# Fitting an antibody to the strands of a gp18 domain protein

A surface of β-strands and loops poses a mixed chemical problem: backbone groups need hydrogen bonds, nonpolar side chains need cover, and charges resist burial. Here that surface belongs to a cyanophage baseplate Pam3 plug gp18 domain-containing protein from Vibrionaceae, and the binder is an antibody Fv.

Target: MKVKFSFNTYYSETRVSVTLDSVGYDIELIWLDVEELWIASVYQNGRAVTEGRVVVVDMDLFGNIPNVGKLTFEGEKPNRNNIGVDCFLFYYEVSNV

Starting design: VH: EVQLVESGGGLIQPGGSLRLSCAASGFKLSSSDMSWVRQAPGKGLEWVSVIDTGGNTYYADSVKGRFTISRDNSKNTLYLQMSSLRAEDTAVYYCAREVNFNLVYWGQGTMVTVSS VL: DIQMTQSPFTLSASVGDRVTITCRASQSIFSNLNWYQQKPGKAPKLLIYAMGRLGSGVPSRFSGSESGTDFTLTISSLQPEDFATYYCQQDFMYPFTFGQGTKVEIK

Structure prediction before any mutation:
Amino acid sequence: MKVKFSFNTYYSETRVSVTLDSVGYDIELIWLDVEELWIASVYQNGRAVTEGRVVVVDMDLFGNIPNVGKLTFEGEKPNRNNIGVDCFLFYYEVSNV
Amino acid sequence: EVQLVESGGGLIQPGGSLRLSCAASGFKLSSSDMSWVRQAPGKGLEWVSVIDTGGNTYYADSVKGRFTISRDNSKNTLYLQMSSLRAEDTAVYYCAREVNFNLVYWGQGTMVTVSS
Amino acid sequence: DIQMTQSPFTLSASVGDRVTITCRASQSIFSNLNWYQQKPGKAPKLLIYAMGRLGSGVPSRFSGSESGTDFTLTISSLQPEDFATYYCQQDFMYPFTFGQGTKVEIK
Repeated sequence: MKVKFSFNTYYSETRVSVTLDSVGYDIELIWLDVEELWIASVYQNGRAVTEGRVVVVDMDLFGNIPNVGKLTFEGEKPNRNNIGVDCFLFYYEVSNV
Repeated sequence: EVQLVESGGGLIQPGGSLRLSCAASGFKLSSSDMSWVRQAPGKGLEWVSVIDTGGNTYYADSVKGRFTISRDNSKNTLYLQMSSLRAEDTAVYYCAREVNFNLVYWGQGTMVTVSS
Repeated sequence: DIQMTQSPFTLSASVGDRVTITCRASQSIFSNLNWYQQKPGKAPKLLIYAMGRLGSGVPSRFSGSESGTDFTLTISSLQPEDFATYYCQQDFMYPFTFGQGTKVEIK
């Protein structure tokens, strides 16, 4: 399956809960005003799966985790105003190909 | 200017096969996710299939195993190969260009009628 | 598959009326809900996408809102060109699914 997330980024911090392949996650985005970049964190049952990752396109947030899909930002270079506009978070289920 | 022109529709008997084409202009077909959406006469919209920029394909359950989406980037053309056609496949078939999952650009459609 | 339940199926209104159409998703789709307008014999046109954003060239009398899995399209003051069928559509995951449509007719 392929999933696109529409986040509300009006505020500099947003958090969503989602079920991916029958596993529940919390995904958090925080804008760092001084650094002028987004950071992403992913939690499962309150435990960090990955934490404080600089948001860049084509980077898999689940890259170090066996037997899970790919969670990645795709589109234009992320800025304060374009998450959910032309830069999107996608989840791709594990592919056997 | 983005344009999408569908062709290849017509009358076909149940069990038959038909290939629809969608000629694209004003953009490179390979740079966008491309969908087929159909609408039976007097009915609502039904999403049929997509091919994404990476070449991955996805299908509605109603057509899975019978329809194949493909593209020819050298001709800037999207295809829908339909086989094992049923009366319920009778519809206007639209091709649509996705912009960030949104079906923003649509063709005018081509009619497929499946009847004996 | 995510089911989209749209209501009403038909709505009669006068020019100037406030029109409200609702759509319910069978599961959470976050803000991944689009609205399309379709006039007879024409292809659909994107009106509203994620978080109530207006499509290109769409007048500000159109707005979208959401509460949980319930989504609402509002036309604040109906104009003659707004007679059409309106569809909601989830774009959270494939397969994309549409509501059955709401035909808005002039009274």

All structures and binding effects are computed, not measured. H: and L: mark the antibody's heavy and light chains, each numbered sequentially, and unprefixed residues are the target's. Each round modifies the best design so far, the incumbent.

## 1. H:D52L, L:N32L and L:D91N

These swaps remove two negative charges and an amide. Their original partners are unknown, because the starting design cannot be placed reliably on the target. The set likely makes a looser binder than the incumbent. Placement remains uncertain, so contacts offer no explanation.

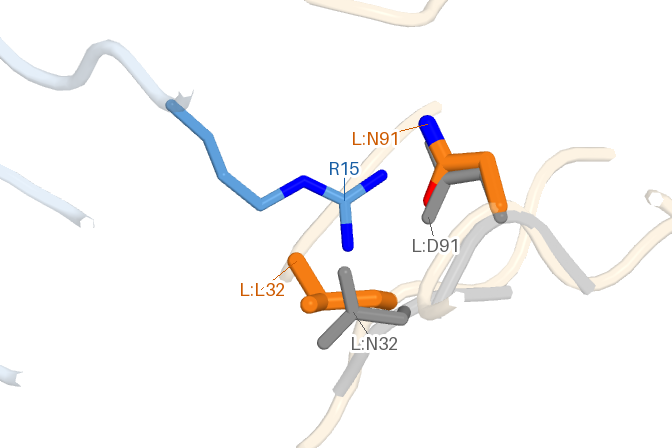
L:N32L and L:D91N near Arg15, with the old binder laid onto the new pose, old side chains gray, new ones orange and target residues blue. Each close-up shows one of several predicted models, with close polar atoms joined by dashes; only those that persist from model to model count as bonds in the text.

## 2. L:S31N, L:M51A and L:D91N

One residue changes in each light-chain binding loop, again with no known contacts. In the computational screen, the trio is predicted to weaken binding. No dependable pose emerges. Both rounds so far neutralize L:Asp91, which is suggestive, but neither isolates it.

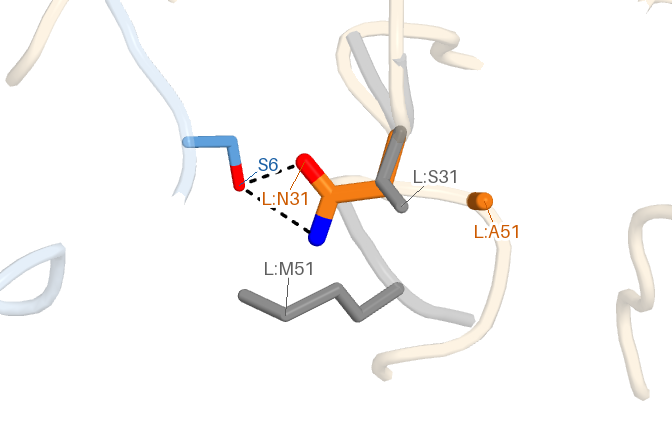
L:M51A and L:S31N near Ser6, with the old binder laid onto the new pose.

## 3. H:G54K

A glycine in CDR-H2, its surroundings undefined, gains a long, positively charged side chain. According to the structural model, this increases binding, and the variant becomes the incumbent.

A defined pose now appears, with H:Lys54 forming a salt bridge to Glu74. That attraction presumably outweighs repulsion from nearby Lys70.

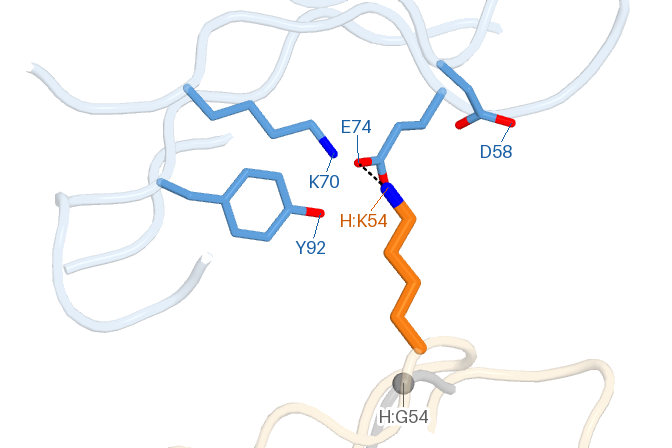
H:G54K with Asp58, Lys70, Glu74 and Tyr92.

## 4. H:D52G

H:Asp52 forms a salt bridge with Lys2. What glycine does here is sharply reduce predicted binding. The pose becomes uncertain. Charge need not be the whole reason, since glycine also leaves empty space and may loosen the loop.

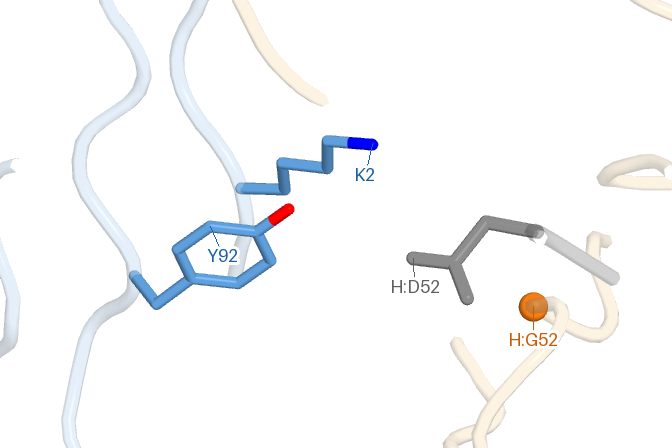
H:D52G with Lys2 and Tyr92.

## 5. H:D52S, H:K54V and L:F30R

The two heavy-chain residues pair with Lys2 and Glu74, while L:Phe30 rests against Phe5, Val16 and Val18. The call for this set is that predicted binding is far down.

The variant has no reliable placement. Removing both charged partners while bringing arginine to a nonpolar patch plausibly hurts on both chains.

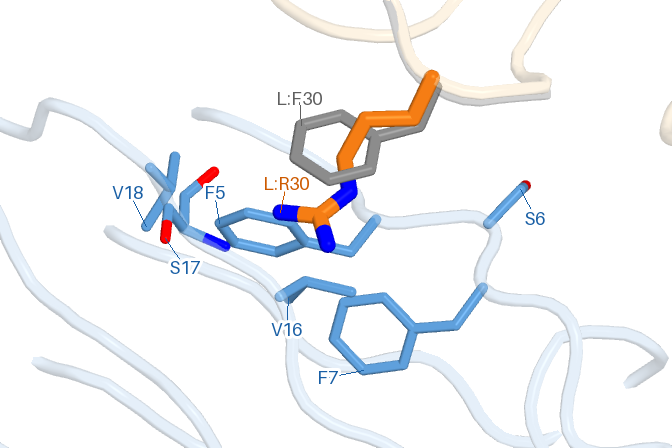
L:F30R near Phe5, Val16 and Val18, with the variant laid onto the earlier pose.

## 6. L:S31A, L:F92Y and L:Y94F

L:Ser31 touches Ser6, and L:Tyr94 lies against Lys2. L:Phe92 covers Val3 and Phe5 and shares a backbone hydrogen bond with Lys4. The variant is expected to lose much of its affinity.

Although only hydroxyl groups change, no clear pose survives. Burying the new hydroxyl of L:Tyr92 among nonpolar groups is one possible cost.

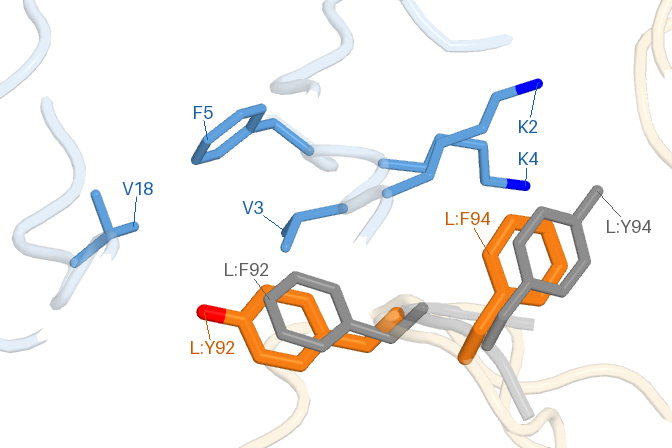
L:F92Y and L:Y94F with Lys2 through Phe5 and Val18.

## 7. H:F101M, L:F30L and L:N32L

H:Phe101 contacts Lys4 and Phe90, L:Phe30 covers the nonpolar patch, and L:Asn32 hydrogen-bonds to Ser6 and the Lys4 backbone. Together the swaps likely make a far tighter binder, and all three are carried forward.

H:Met101 and L:Leu30 keep their predecessors' partners, and the latter adds a backbone hydrogen bond to Ser6. L:Leu32 trades hydrogen bonds for packing along Lys4, Phe5 and Ser6. Elsewhere, L:Phe92 shifts from Phe5 to Val18, H:Lys54 reaches Tyr92, and H:Tyr58 meets Met1. A closer nonpolar fit probably explains the gain, though no single swap can claim it. L:N32L also belonged to the rejected set of round 1, so context may matter.

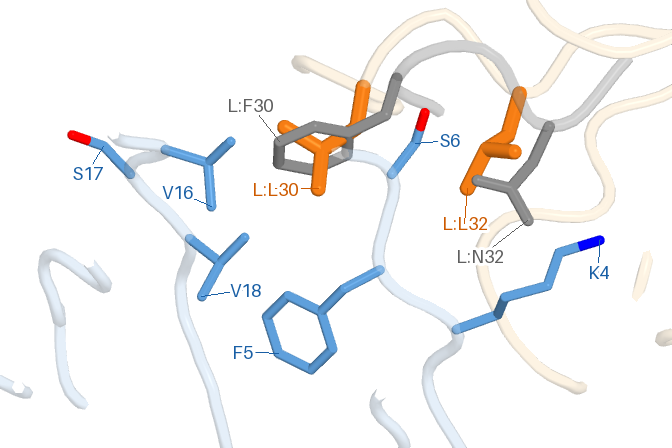
L:F30L and L:N32L with Lys4 through Ser6 and Val16 through Val18.

## 8. H:D52W, H:N102Y and L:L30N

H:Asp52 pairs with Lys2, H:Asn102 grazes Lys4, and L:Leu30 occupies the nonpolar patch. The screen predicts weaker binding for this combination.

H:Trp52 lies against Met1 and Lys2, and H:Tyr102 reaches Phe88. However, L:Asn30 leaves the patch, engaging only Ser6, and the Glu74 bridge breaks. These losses apparently outweigh the added aromatic contacts.

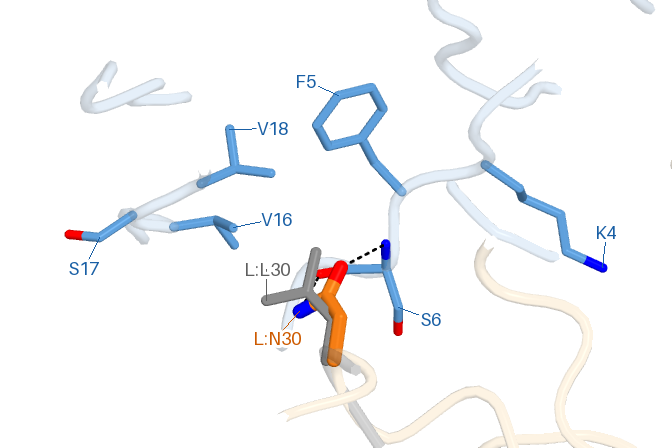
L:L30N with Phe5, Ser6, Val16 and Val18.

## 9. H:D52Q, L:L30I and L:M51H

The Lys2 partner and the patch-covering leucine change again, now alongside L:Met51, which touches Asn8. According to the model, binding decreases greatly.

H:Gln52 only brushes Lys2 and Tyr92, L:Ile30 gives up Val16 and the Ser6 hydrogen bond, and L:His51 finds no lasting partner. The Glu74 bridge also goes. Several separate losses seem to add up.

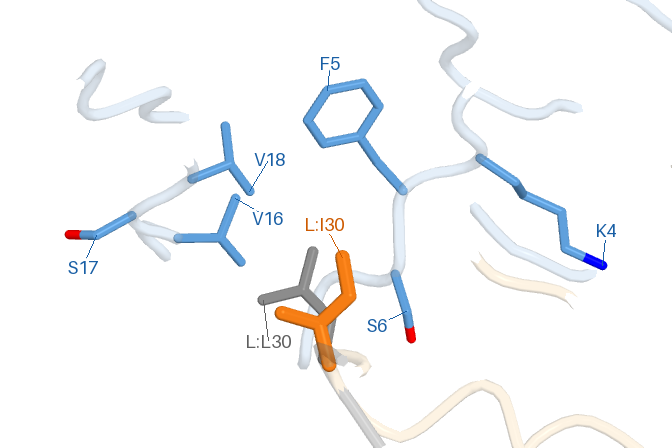
L:L30I with Phe5, Ser6, Val16 and Val18.

## 10. H:Y58F

H:Tyr58 contacts Met1, Lys2 and Asn96. What removing its hydroxyl does is reduce predicted binding.

The ring keeps Met1 and Lys2 but exchanges Asn96 for Tyr92. H:Asp33 loses its salt bridge to Lys2, while H:Lys54 leaves Tyr92 and gains a bridge to Asp58. The hydroxyl may therefore help position the ring and its charged neighbors.

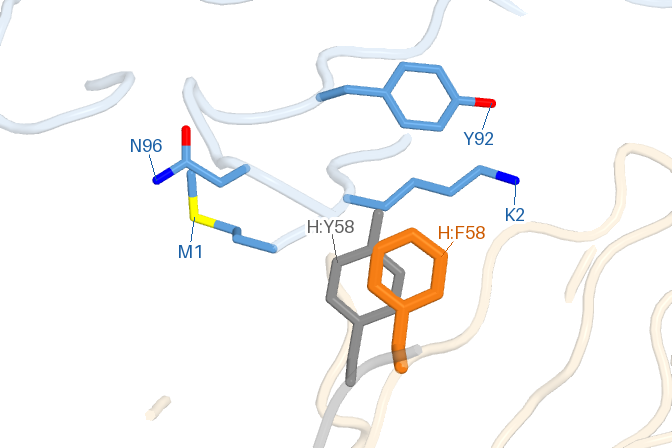
H:Y58F with Met1, Lys2, Tyr92 and Asn96.

## 11. H:N56L, H:Y58Q and L:F92D

H:Asn56 skims Tyr92 and Asn96, H:Tyr58 covers the target's N-terminus, and L:Phe92 sits on Val3 and Val18. The computed call is that binding is steeply down.

H:Leu56 makes no stable contact, and H:Gln58 retains only Met1. L:Asp92 keeps the backbone hydrogen bond but loses the packing, and the bridges from H:Asp52 and H:Lys54 disappear. A carboxylate is probably a poor substitute for a ring beside two valines.

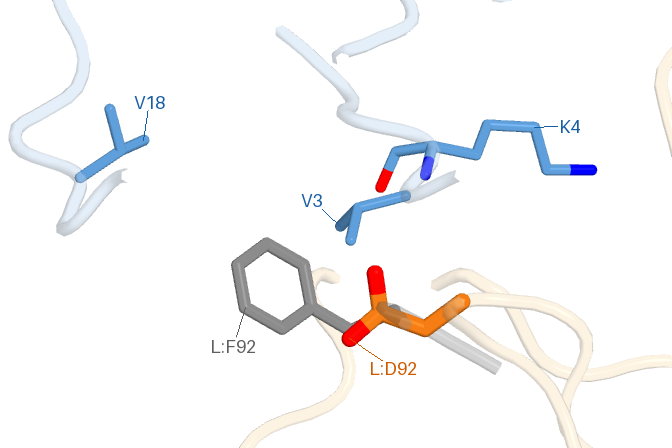
L:F92D with Val3, Lys4 and Val18.

## 12. L:L32Y

L:Leu32 fits against Lys4, Phe5 and Ser6. The tyrosine variant is expected to lose affinity by a wide margin. It can no longer be placed with confidence, perhaps because the larger, rigid ring has no room against this strand.

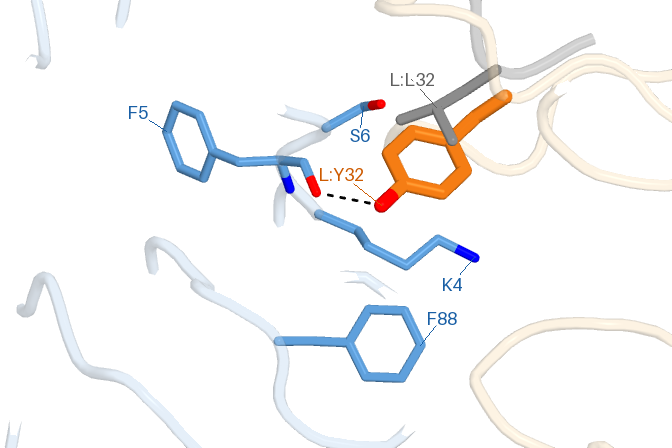
L:L32Y with Lys4, Phe5, Ser6 and Phe88.

## 13. H:D52W, H:K54R and H:N56Y

These swaps replace the CDR-H2 salt-bridge partners of Lys2 and Glu74, plus the lightly engaged H:Asn56. The binder is likely neither tighter nor looser, and the incumbent stays.

H:Arg54 preserves the Glu74 bridge, H:Trp52 covers Met1 and Lys2 in place of H:Tyr58, and H:Tyr56 has no persistent partner. Packing may thus substitute for the charge of H:Asp52.

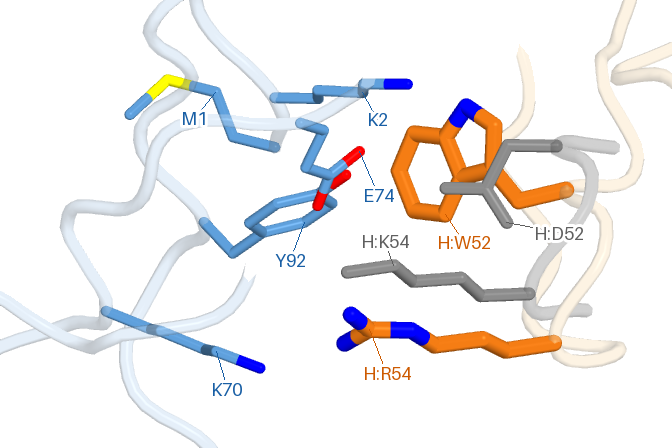
H:K54R and H:D52W with Met1, Lys2, Lys70, Glu74 and Tyr92.

## 14. H:D52E

The acid paired with Lys2 grows by one methylene. The screen predicts essentially unchanged binding, so aspartate stays. Glutamate keeps the bridge and also packs against Lys2, whose flexibility probably accommodates the extra length.

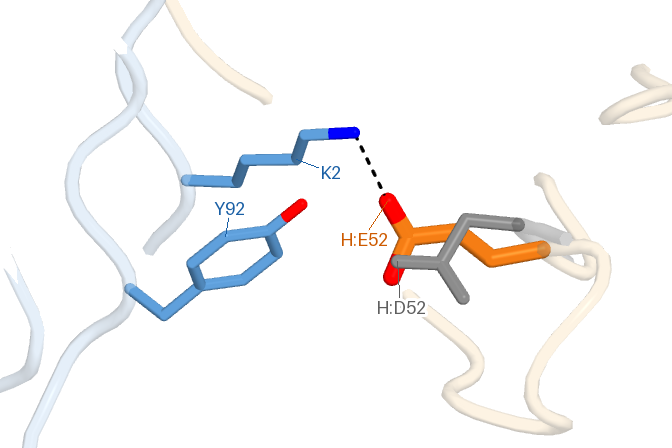
H:D52E with Lys2 and Tyr92.

## 15. H:L29F, H:V99I and L:G55Q

Three residues in CDR-H1, CDR-H3 and CDR-L2 grow larger, none of them in regular contact with the target. According to the model, binding increases, and the variant becomes the incumbent.

The new residues also stay off the target. H:Met101 gains a backbone hydrogen bond to Lys4, while H:Asp52 loses its bridge and H:Lys54 leaves Tyr92. Indirect loop adjustment is plausible, but the contacts do not settle the cause.

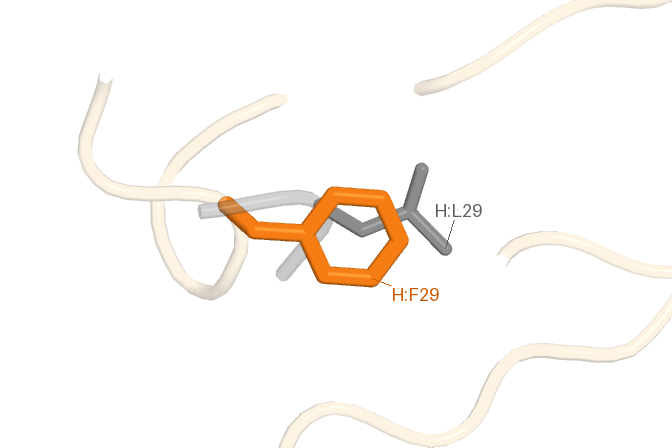
H:L29F, with no target residue close enough to draw.

## 16. H:D52E, H:Y58F and L:S31N

H:Asp52 now just grazes Tyr92, H:Tyr58 rests on Met1 and Lys2, and L:Ser31 has no consistent partner. What these swaps do is reduce predicted binding.

H:Glu52 restores a Lys2 bridge, H:Phe58 adds Tyr92 and Asn96, and L:Asn31 remains unengaged. However, H:Met101 loses its hydrogen bond, L:Leu32 leaves Phe5, and H:Asp33 loses its bridge. That last change echoes round 10, suggesting that the missing hydroxyl contributes.

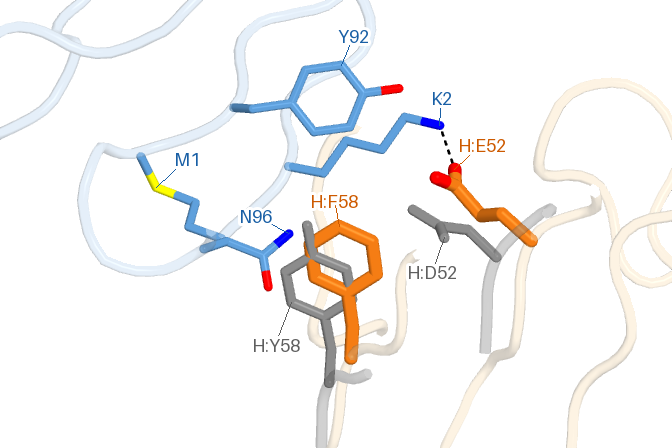
H:Y58F and H:D52E with Met1, Lys2, Tyr92 and Asn96.

## What the target asks of a binder

The best design comes from round 15 and is predicted to bind far better than the start, with a confidently modelled interface. It carries H:L29F, H:G54K, H:V99I, H:F101M, L:F30L, L:N32L and L:G55Q.

Final design: VH: EVQLVESGGGLIQPGGSLRLSCAASGFKFSSSDMSWVRQAPGKGLEWVSVIDTKGNTYYADSVKGRFTISRDNSKNTLYLQMSSLRAEDTAVYYCAREINMNLVYWGQGTMVTVSS VL: DIQMTQSPFTLSASVGDRVTITCRASQSILSLLNWYQQKPGKAPKLLIYAMGRLQSGVPSRFSGSESGTDFTLTISSLQPEDFATYYCQQDFMYPFTFGQGTKVEIK

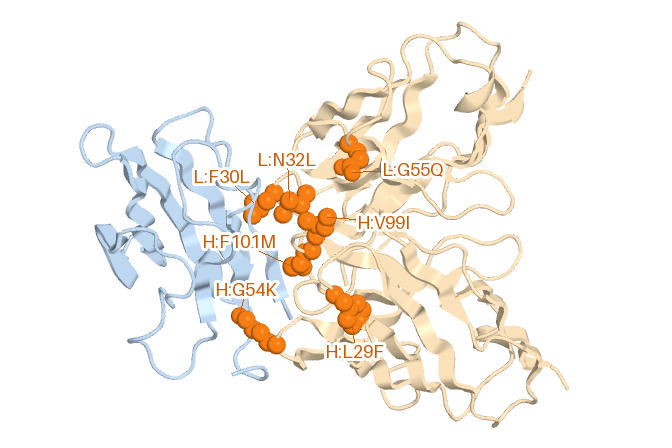
The final complex, target pale blue and binder pale orange, with side chains that differ from the start as orange spheres.

The predictions favor a binder that follows the target's N-terminal strand, with backbone hydrogen bonds from L:Tyr94 to Lys2 and from L:Phe92, H:Asn100 and H:Met101 to Lys4. Nonpolar side chains surround these bonds: L:Leu30 on Phe5, Val16 and Val18, L:Leu32 along the strand, L:Phe92 on Val3 and Val18, and H:Met101 on Phe90.

They also favor matched charges, with H:Asp33 at Lys2, L:Asp91 at Lys4 and a positive residue at H:54 facing Glu74. H:58 does best as tyrosine, while H:52 accepts either acid.

The single swaps argue against glycine at H:52, phenylalanine at H:58 and tyrosine at L:32. Less directly, the combined swaps argue against polar or charged side chains at L:30 and L:92, and against neutralizing L:Asp91.